# Reading Substitutions in a Minibinder for Uracil-DNA Glycosylase

The starting design is a 66-residue helical minibinder that lays its first two helices against uracil-DNA glycosylase from Micrococcales. Every structure and binding outcome here is computed rather than measured.

Target sequence: MTRQMANPAFRREQQQRLHEPHIAPITDLIDSLRSDEEWLPYVAPIHGGIDARMMTVLRDPGPKTSQGTGSGMLCTENDDQTAAKQCELMAGAGLVPSDLTPWNAYPWYINRAPSKAQIRRAAPALASMVTLMPKLRVVLLTGRDAQAAWDVAAQQEPLLLNGGFVALRTFHASAQALQTSDPLERARRIDHRVKTWNEAGRIVRMG

Starting design: DFAFELLKSIHYNALLKAESENEMKKIGKMMFHVLRSFGAKQGLTVEQVKEISDMIIELAKEIKAQ

Co-folded model of the target and the binder:
């Protein structure tokens, strides 16, 4: 399996494109969220940015997004198992990287599960991403933290729900989302994840 | 601009739901930086955005004290 973000030339190409029109408003948002104390990755320009019809919401930036040693960017081409599984689910759904823009329940790099207070604090950033994506047709909420973040954002601003898109909910792409002692429940989670990604793909193509 | 008004509203409501002073501080800091970025596109100065942010924080504090 070839992971493009493991290639330094690809990383540099993506870094050089961070201000192209489709991604620049998201890069600007991310710059405004950064401080001396709190860093977060950019979104890779291979993704659709403001033009994407789909936003994926995960939990938090993983270690392969880290500054310096990682890609510095959210990307389905990051060199990790979660990104690889997302590419598999995307392929089954007929989706390419430009169809979606990745985000997180908690966008700052902490490399651990965010607390309820952190998710609540981050909800306005999630809403900000929605305001930057006028073509959005589906928000795919993967895992409990993404779903909680969305619910908080919708409670804080109910007009978020009036954007003409649907929110779909399923399990996180990580192996941890399939950890259960019940083989029937494991199979159900795998099936639900595949079917939900396929539904997202269908919605992206509808118009 | 609808996006700027939406962002003011969601940060205000987040401040109303905050459960500690530390949480309110973090929300307020984020609000100022986000509103500064979006406000600059509408011609607002940093000082004008600060005034808006401070007003939103103070209003949230007044409501929570009721």
């Amino acid at each position: 399996m070839t992971r493009q973000m493991a290639n330094p030339a690809f990383r540099r190409e993506q870094q050089q494109r961070l201000h192209e029109p489709h991604i620049a408003p998201i890069t600007d948002l991310i710059d405004s969220l950064r401080s001396d104390e709190e860093w977060l990755p950019y979104v890779a320009p291979i993704h659709g940015g403001i033009d994407a019809r789909m936003m994926t919401v995960l939990r938090d930036p993983g270690p392969k997004t880290s500054q310096g040693t990682g890609s510095g960017m959210l990307c389905t081409e990051n060199d990790d198992q979660t990104a690889a599984k997302q590419c598999e689910l995307m392929a089954g759904a007929g989706l390419v990287p430009s169809d979606l823009t990745p985000w997180n329940a908690y966008p700052w790099y902490i490399n651990r599960a965010p607390s309820k207070a952190q998710i609540r604090r981050a909800a306005p950033a999630l809403a900000s991403m929605v305001t930057l994506m006028p073509k959005l047709r589906v928000v795919l909420l993967t895992g409990r933290d993404a779903q909680a973040a969305w619910d908080v954002a919708a409670q804080q601003e109910p007009l978020l729900l009036n954007g003409g898109f649907v929110a779909l909910r399923t399990f996180h792409a990580s192996a941890q989302a399939l950890q259960t002692s019940d083989p029937l429940e494991r199979a159900r989670r795998i099936d639900h994840r595949v079917k939900t990604w396929n539904e997202a793909g269908r919605i992206v193509r509808m118009g | 601009d609808f996006a700027f008004e939406l962002l003011k509203s969601i940060h205000y409501n987040a401040l109303l739901k905050a459960e500690s002073e530390n949480e309110m501080k973090k929300i307020g800091k984020m609000m100022f930086h986000v509103l500064r970025s979006f406000g600059a596109k509408q011609g607002l100065t940093v000082e004008q955005v600060k005034e808006i942010s401070d007003m939103i924080i103070e209003l949230a504090k007044e409501i929570k004290a009721q």

On binder helix 1, Leu6, Leu7, Ile10 and His11 cover a target patch that includes Pro124, Ala127, Ser128 and Thr131, while Ser9 and Asn13 hydrogen-bond to target Glu157 and Gln156. Binder Glu19 and Glu23 pair with target Arg120, and binder Met30 rests on target Leu33, Trp108 and Pro124. Each trial alters the template, meaning the best design so far, and is compared with it.

## Trial 1: A14W

Binder Ala14 grazes target Pro124 and Gln156. Should A14W be considered a gain-of-binding variant?

No, it is predicted to lose binding. No reliable pose emerges, perhaps because the indole ring has too little room.

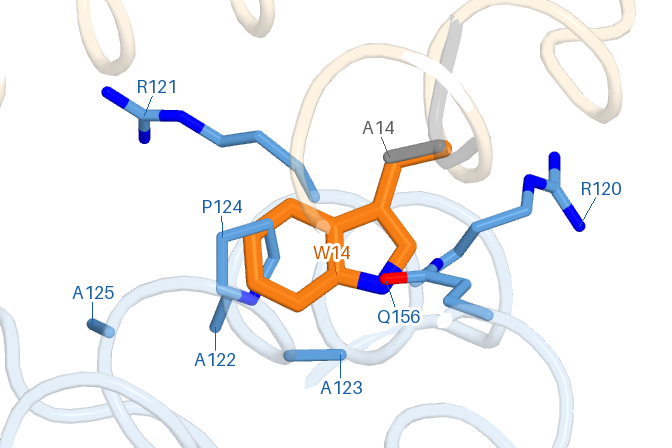
A14W overlaid on the template's pose near target Pro124 and Gln156, with the old side chain gray, the new one orange and target residues blue. These views use one predicted model apiece and draw its polar contacts as dashes; only those that persist from model to model count as bonds in the text.

## Trial 2: K17E

Binder Lys17 just reaches target Arg120. Is K17E a gain, a loss or a wash?

A large predicted gain, and K17E enters the template. Glu17 lies against target Gln156 and hydrogen-bonds to it. Replacing a positive charge with a negative one near Arg120 probably helps too.

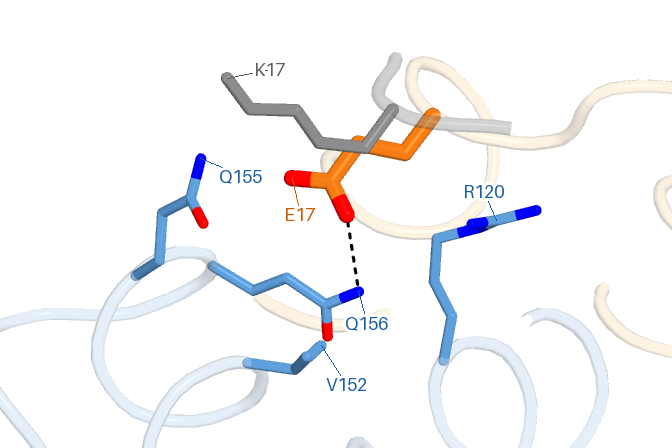
K17E beside target Arg120 and Gln156.

## Trial 3: K41W

Binder Lys41, on helix 2, brushes target Pro25. The K41W variant binds better than the template: agree or disagree?

Disagree; it is predicted to bind worse. Trp41 finds no lasting contact, and target Arg120 trades its salt bridges with binder Glu19 and Glu23 for one with Glu17. The contacts do not explain that distant change.

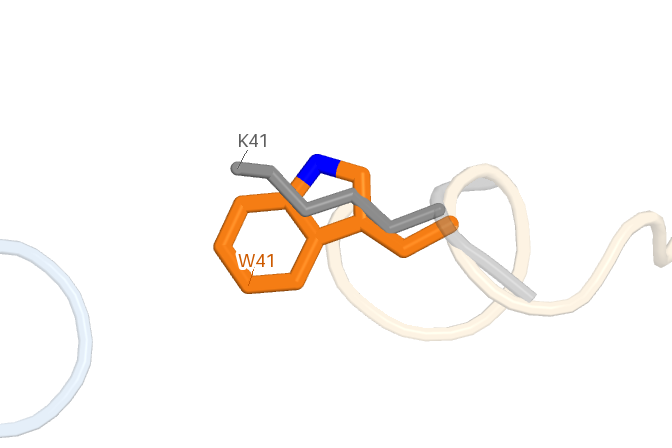
K41W, with the template overlaid on the variant's pose and no target residue close enough to draw.

## Trial 4: F2L+I10G+K29I

Binder Phe2 rests on target Leu159, Ile10 nestles among target Pro124, Ala127, Ala153, Gln156 and Glu157, and Lys29 skims target Ser35. Does F2L+I10G+K29I count as a gain of binding?

No, predicted binding falls sharply, with no dependable pose. Glycine may strip away packing and loosen helix 1, but no single substitution can be blamed.

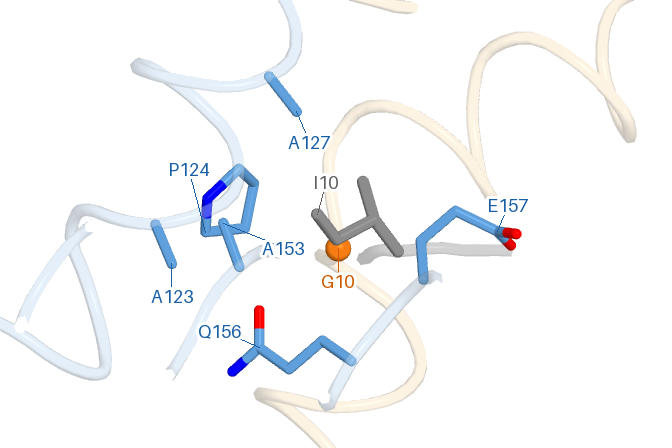
I10G overlaid on the template's pose near target Pro124, Ala127 and Glu157.

## Trial 5: E23Y

Binder Glu23 forms a salt bridge with target Arg120. A quick check on E23Y: gain, loss or wash?

A large computed loss. The variant cannot be placed with confidence, plausibly because bulky, neutral tyrosine cannot replace the charge pairing.

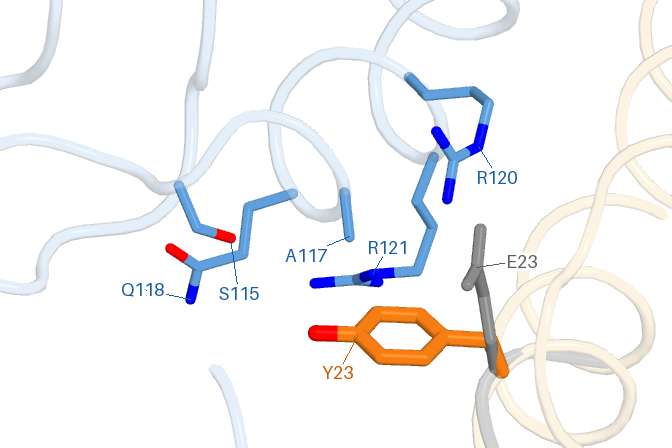
E23Y overlaid on the template's pose near target Arg120 and Arg121.

## Trial 6: I10L+H11M+V34R

Binder Ile10 and His11 both lean on target Pro124, while Val34 lightly contacts target Leu29, Ser32, Leu33 and Ser128. I10L+H11M+V34R improves on the template: agree or disagree?

Disagree; modelled binding is far worse, and the pose is uncertain. Arginine may crowd the interface, though its effect is not isolated.

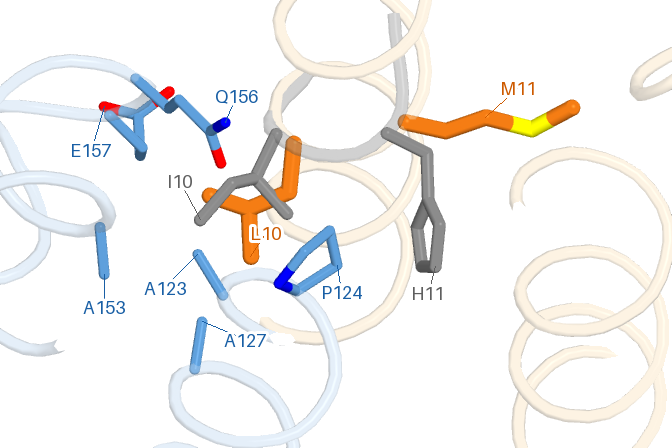
I10L+H11M overlaid on the template's pose near target Pro124, Ala127 and Gln156.

## Trial 7: I10R

Binder Ile10 sits between the target helices bearing Ala127 and Ala153. Should I10R be considered a gain-of-binding variant?

No, it is predicted to bind far worse. No convincing complex forms, which suggests that a long, charged side chain fits this snug site poorly, even with target Glu157 nearby.

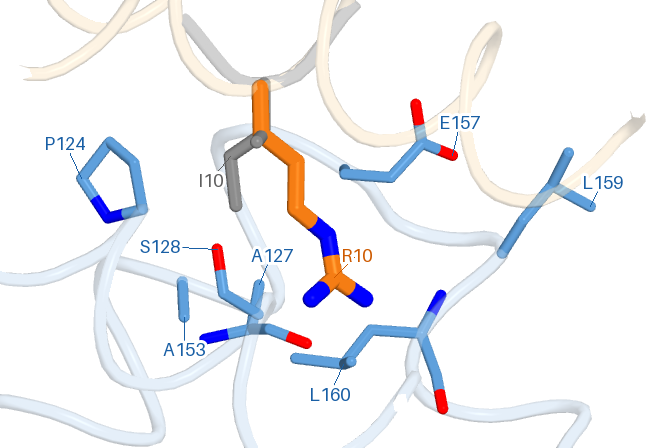
I10R overlaid on the template's pose near target Ala127, Ala153 and Glu157.

## Trial 8: A14I

In the current template, binder Ala14 sits against target Pro124. Is A14I a gain, a loss or a wash?

A large predicted loss, without a trustworthy pose. As with tryptophan, added bulk probably keeps helix 1 from seating.

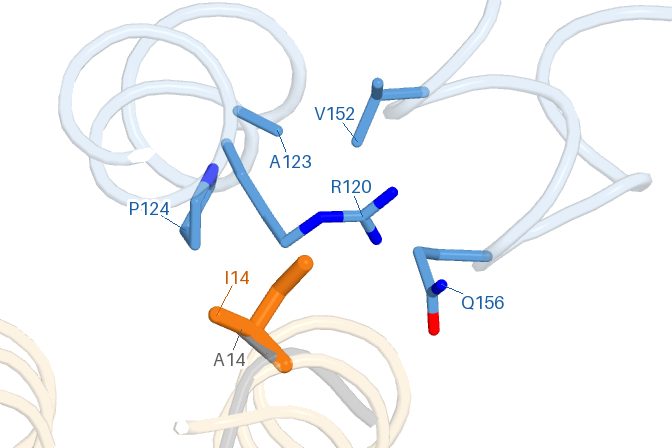
A14I with target Arg120, Pro124 and Gln156.

## Trial 9: L7A

Binder Leu7 presses on target Ser128. The L7A variant is a better binder than the template: agree or disagree?

Agree; it is predicted to bind far better, and L7A is carried forward. The pose shifts, bringing Ala7 onto target Thr131. Binder Leu6 gains target Thr131 and Leu160, and Phe2 gains target Asn162. Meanwhile, binder Ile10 leaves target Ala153 and Gln156, and His11 leaves target Pro124. The smaller side chain seemingly lets helix 1 settle into a better position.

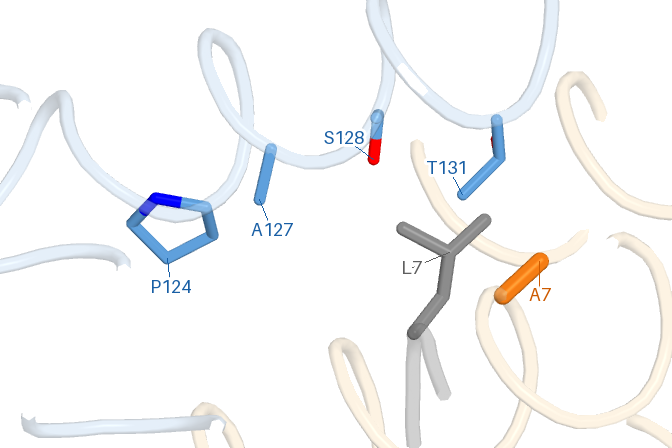
L7A beside target Ser128 and Thr131.

## Trial 10: A14V

Binder Ala14 still meets target Pro124 after the shift. Does A14V qualify as a gain of binding?

No, computed binding drops steeply, and no clear pose remains. Even valine appears too large, and its branching also suits a helix less well.

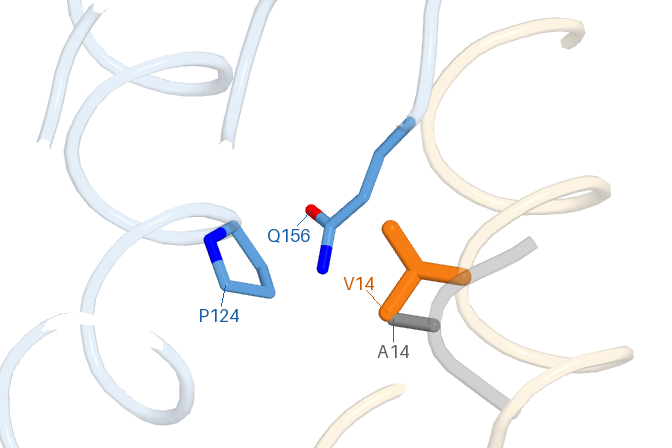
A14V with target Pro124 and Gln156.

## Trial 11: L6P

Binder Leu6 lies across target Thr131, Glu157, Leu159 and Leu160. A quick check on L6P: gain, loss or wash?

A large modelled loss, with no reliable placement. Proline lacks the backbone hydrogen-bond donor that a helix uses, so it likely distorts helix 1 while also giving up leucine's packing.

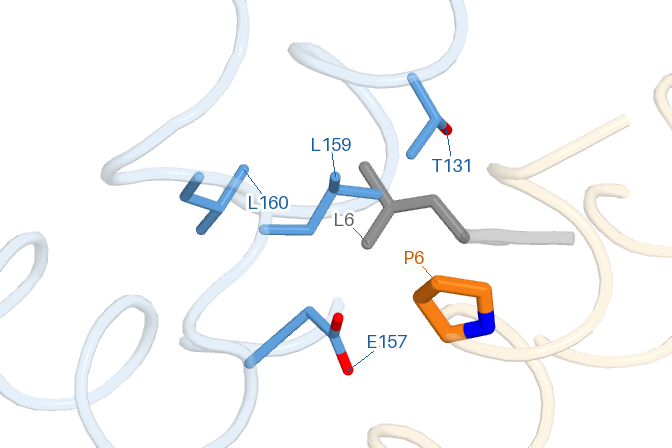
L6P with target Thr131, Glu157, Leu159 and Leu160.

## Trial 12: S37D

Binder Ser37 has only glancing contact with target Pro25 and Leu132. S37D outperforms the template: agree or disagree?

Disagree; it is expected to bind far worse. Asp37 meets Pro25 but lies close to target Asp28, so repulsion is a likely cause. Helix 2 picks up contacts elsewhere, while binder Phe2, Leu6 and Ile10 lose target Asn162, Leu160 and Pro124, respectively.

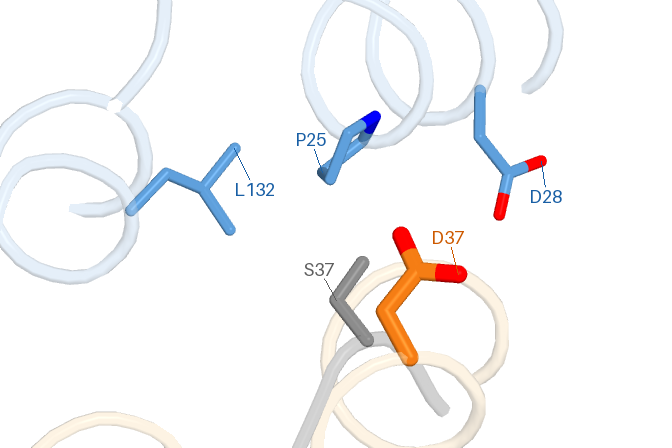
S37D near target Pro25, Asp28 and Leu132.

## Trial 13: F2L+S9R+I10N

Binder Phe2 touches target Asn162, Ser9 hydrogen-bonds to target Glu157, and Ile10 contacts target Pro124, Ala127 and Glu157. Is F2L+S9R+I10N a gain-of-binding variant?

No, predicted binding is far weaker, and the pose is unresolved. Losing serine's hydrogen bond may contribute, but the three effects cannot be separated.

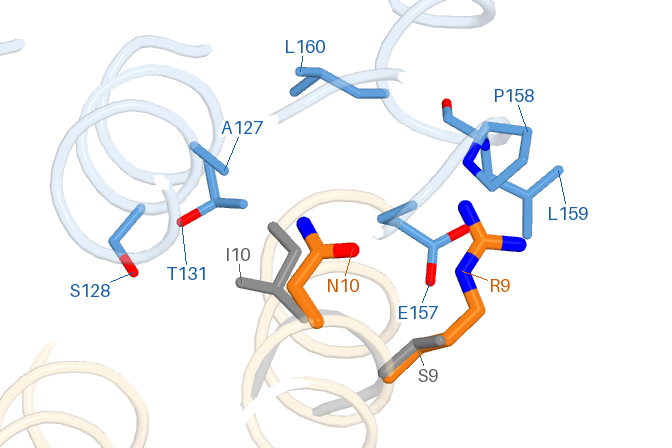
S9R+I10N overlaid on the template's pose near target Ala127, Thr131 and Glu157.

## Trial 14: A14M

Binder Ala14 offers target Pro124 a methyl group, whereas methionine is long, flexible and unbranched. Is A14M a gain, a loss or a wash?

A large predicted loss, with no credible pose. Because methionine suits helices, size looks like the problem shared by the replacements here.

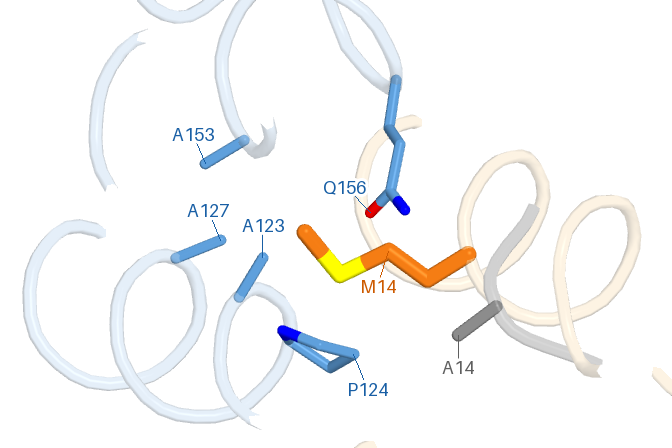
A14M with target Pro124, Ala127 and Gln156.

## Trial 15: H33A+F38L+L59E

Binder His33 rests on target Ser32 and Phe38 on target Thr131, while Leu59, on helix 3, has no persistent target contact. H33A+F38L+L59E beats the template: agree or disagree?

Agree; it is predicted to bind better, and all three substitutions join the template. Leu38 contacts target Thr131 and Leu132, Ala33 grazes target Asp28 and Ser32, and Glu59 stays off the interface. Binder Lys29 gains a hydrogen bond to the backbone of target Arg34. Helix 2 may fit more closely, though no one substitution can take the credit.

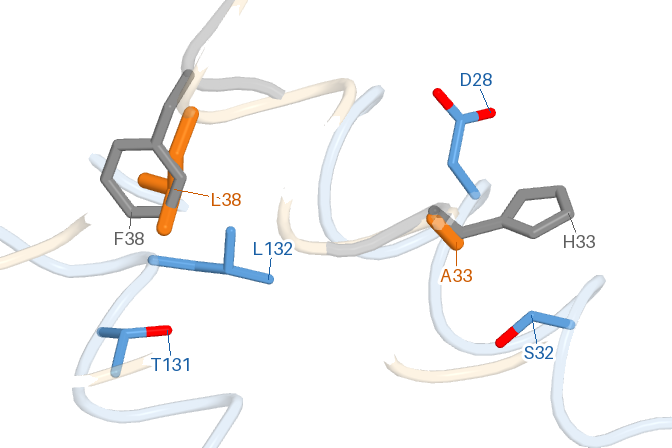
H33A+F38L with target Asp28, Ser32, Thr131 and Leu132.

## Trial 16: I10N+N13I+E17N

Binder Ile10 contacts target Pro124, Ala127 and Glu157. Binder Asn13 hydrogen-bonds to target Gln156 and Glu157, and Glu17 engages target Arg120 and Gln156. Should I10N+N13I+E17N be considered a gain of binding?

No, predicted binding is about equal, and the template stays. Asn10 still touches Pro124 and Ala127, adding hydrogen bonds to target Ser128 and the Pro124 backbone. Ile13 lies against Gln156 and Glu157, Asn17 scarcely reaches Gln156, and binder Phe2 gains target Gly163. The new contacts may offset the lost ones.

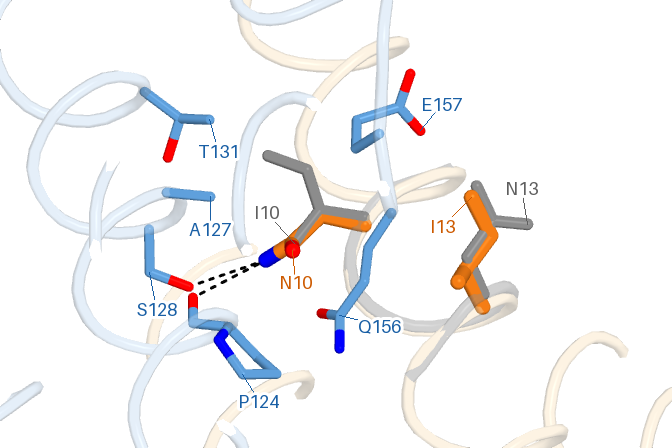
I10N+N13I with target Pro124, Ser128, Gln156 and Glu157.

## What this target wants

The best design, from trial 15, carries L7A+K17E+H33A+F38L+L59E. Its interface is modelled with confidence, and it is predicted to bind far better than the start.

Final design: DFAFELAKSIHYNALLEAESENEMKKIGKMMFAVLRSLGAKQGLTVEQVKEISDMIIEEAKEIKAQ

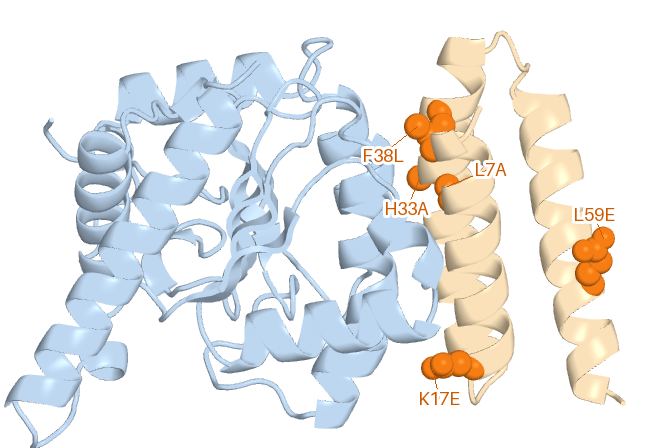
The whole final complex, with the target pale blue, the binder pale orange and side chains that differ from the start as orange spheres.

The predictions favor a closely seated helix 1, with alanine at binder positions 7 and 14 facing target Thr131 and Pro124, and leucine at 6 covering target Leu159 and Leu160. Position 10 suits a medium-sized side chain: isoleucine or, in one combination, hydrogen-bonding asparagine. Polar Ser9, Asn13 and Glu17 engage target Glu157, Gln156 and Arg120, although positions 13 and 17 tolerate change in that same combination.

On helix 2, the favored design uses nonpolar Met30 against target Leu29, Leu33 and Pro124, and Leu38 against target Thr131 and Leu132. Glutamate is preferred over tyrosine at 23, though its salt bridge is absent from the final interface.

The predictions argue against anything larger than alanine at binder position 14, proline at 6, arginine at 10, lysine at 17, tryptophan at 41, and an acid at 37 beside target Asp28.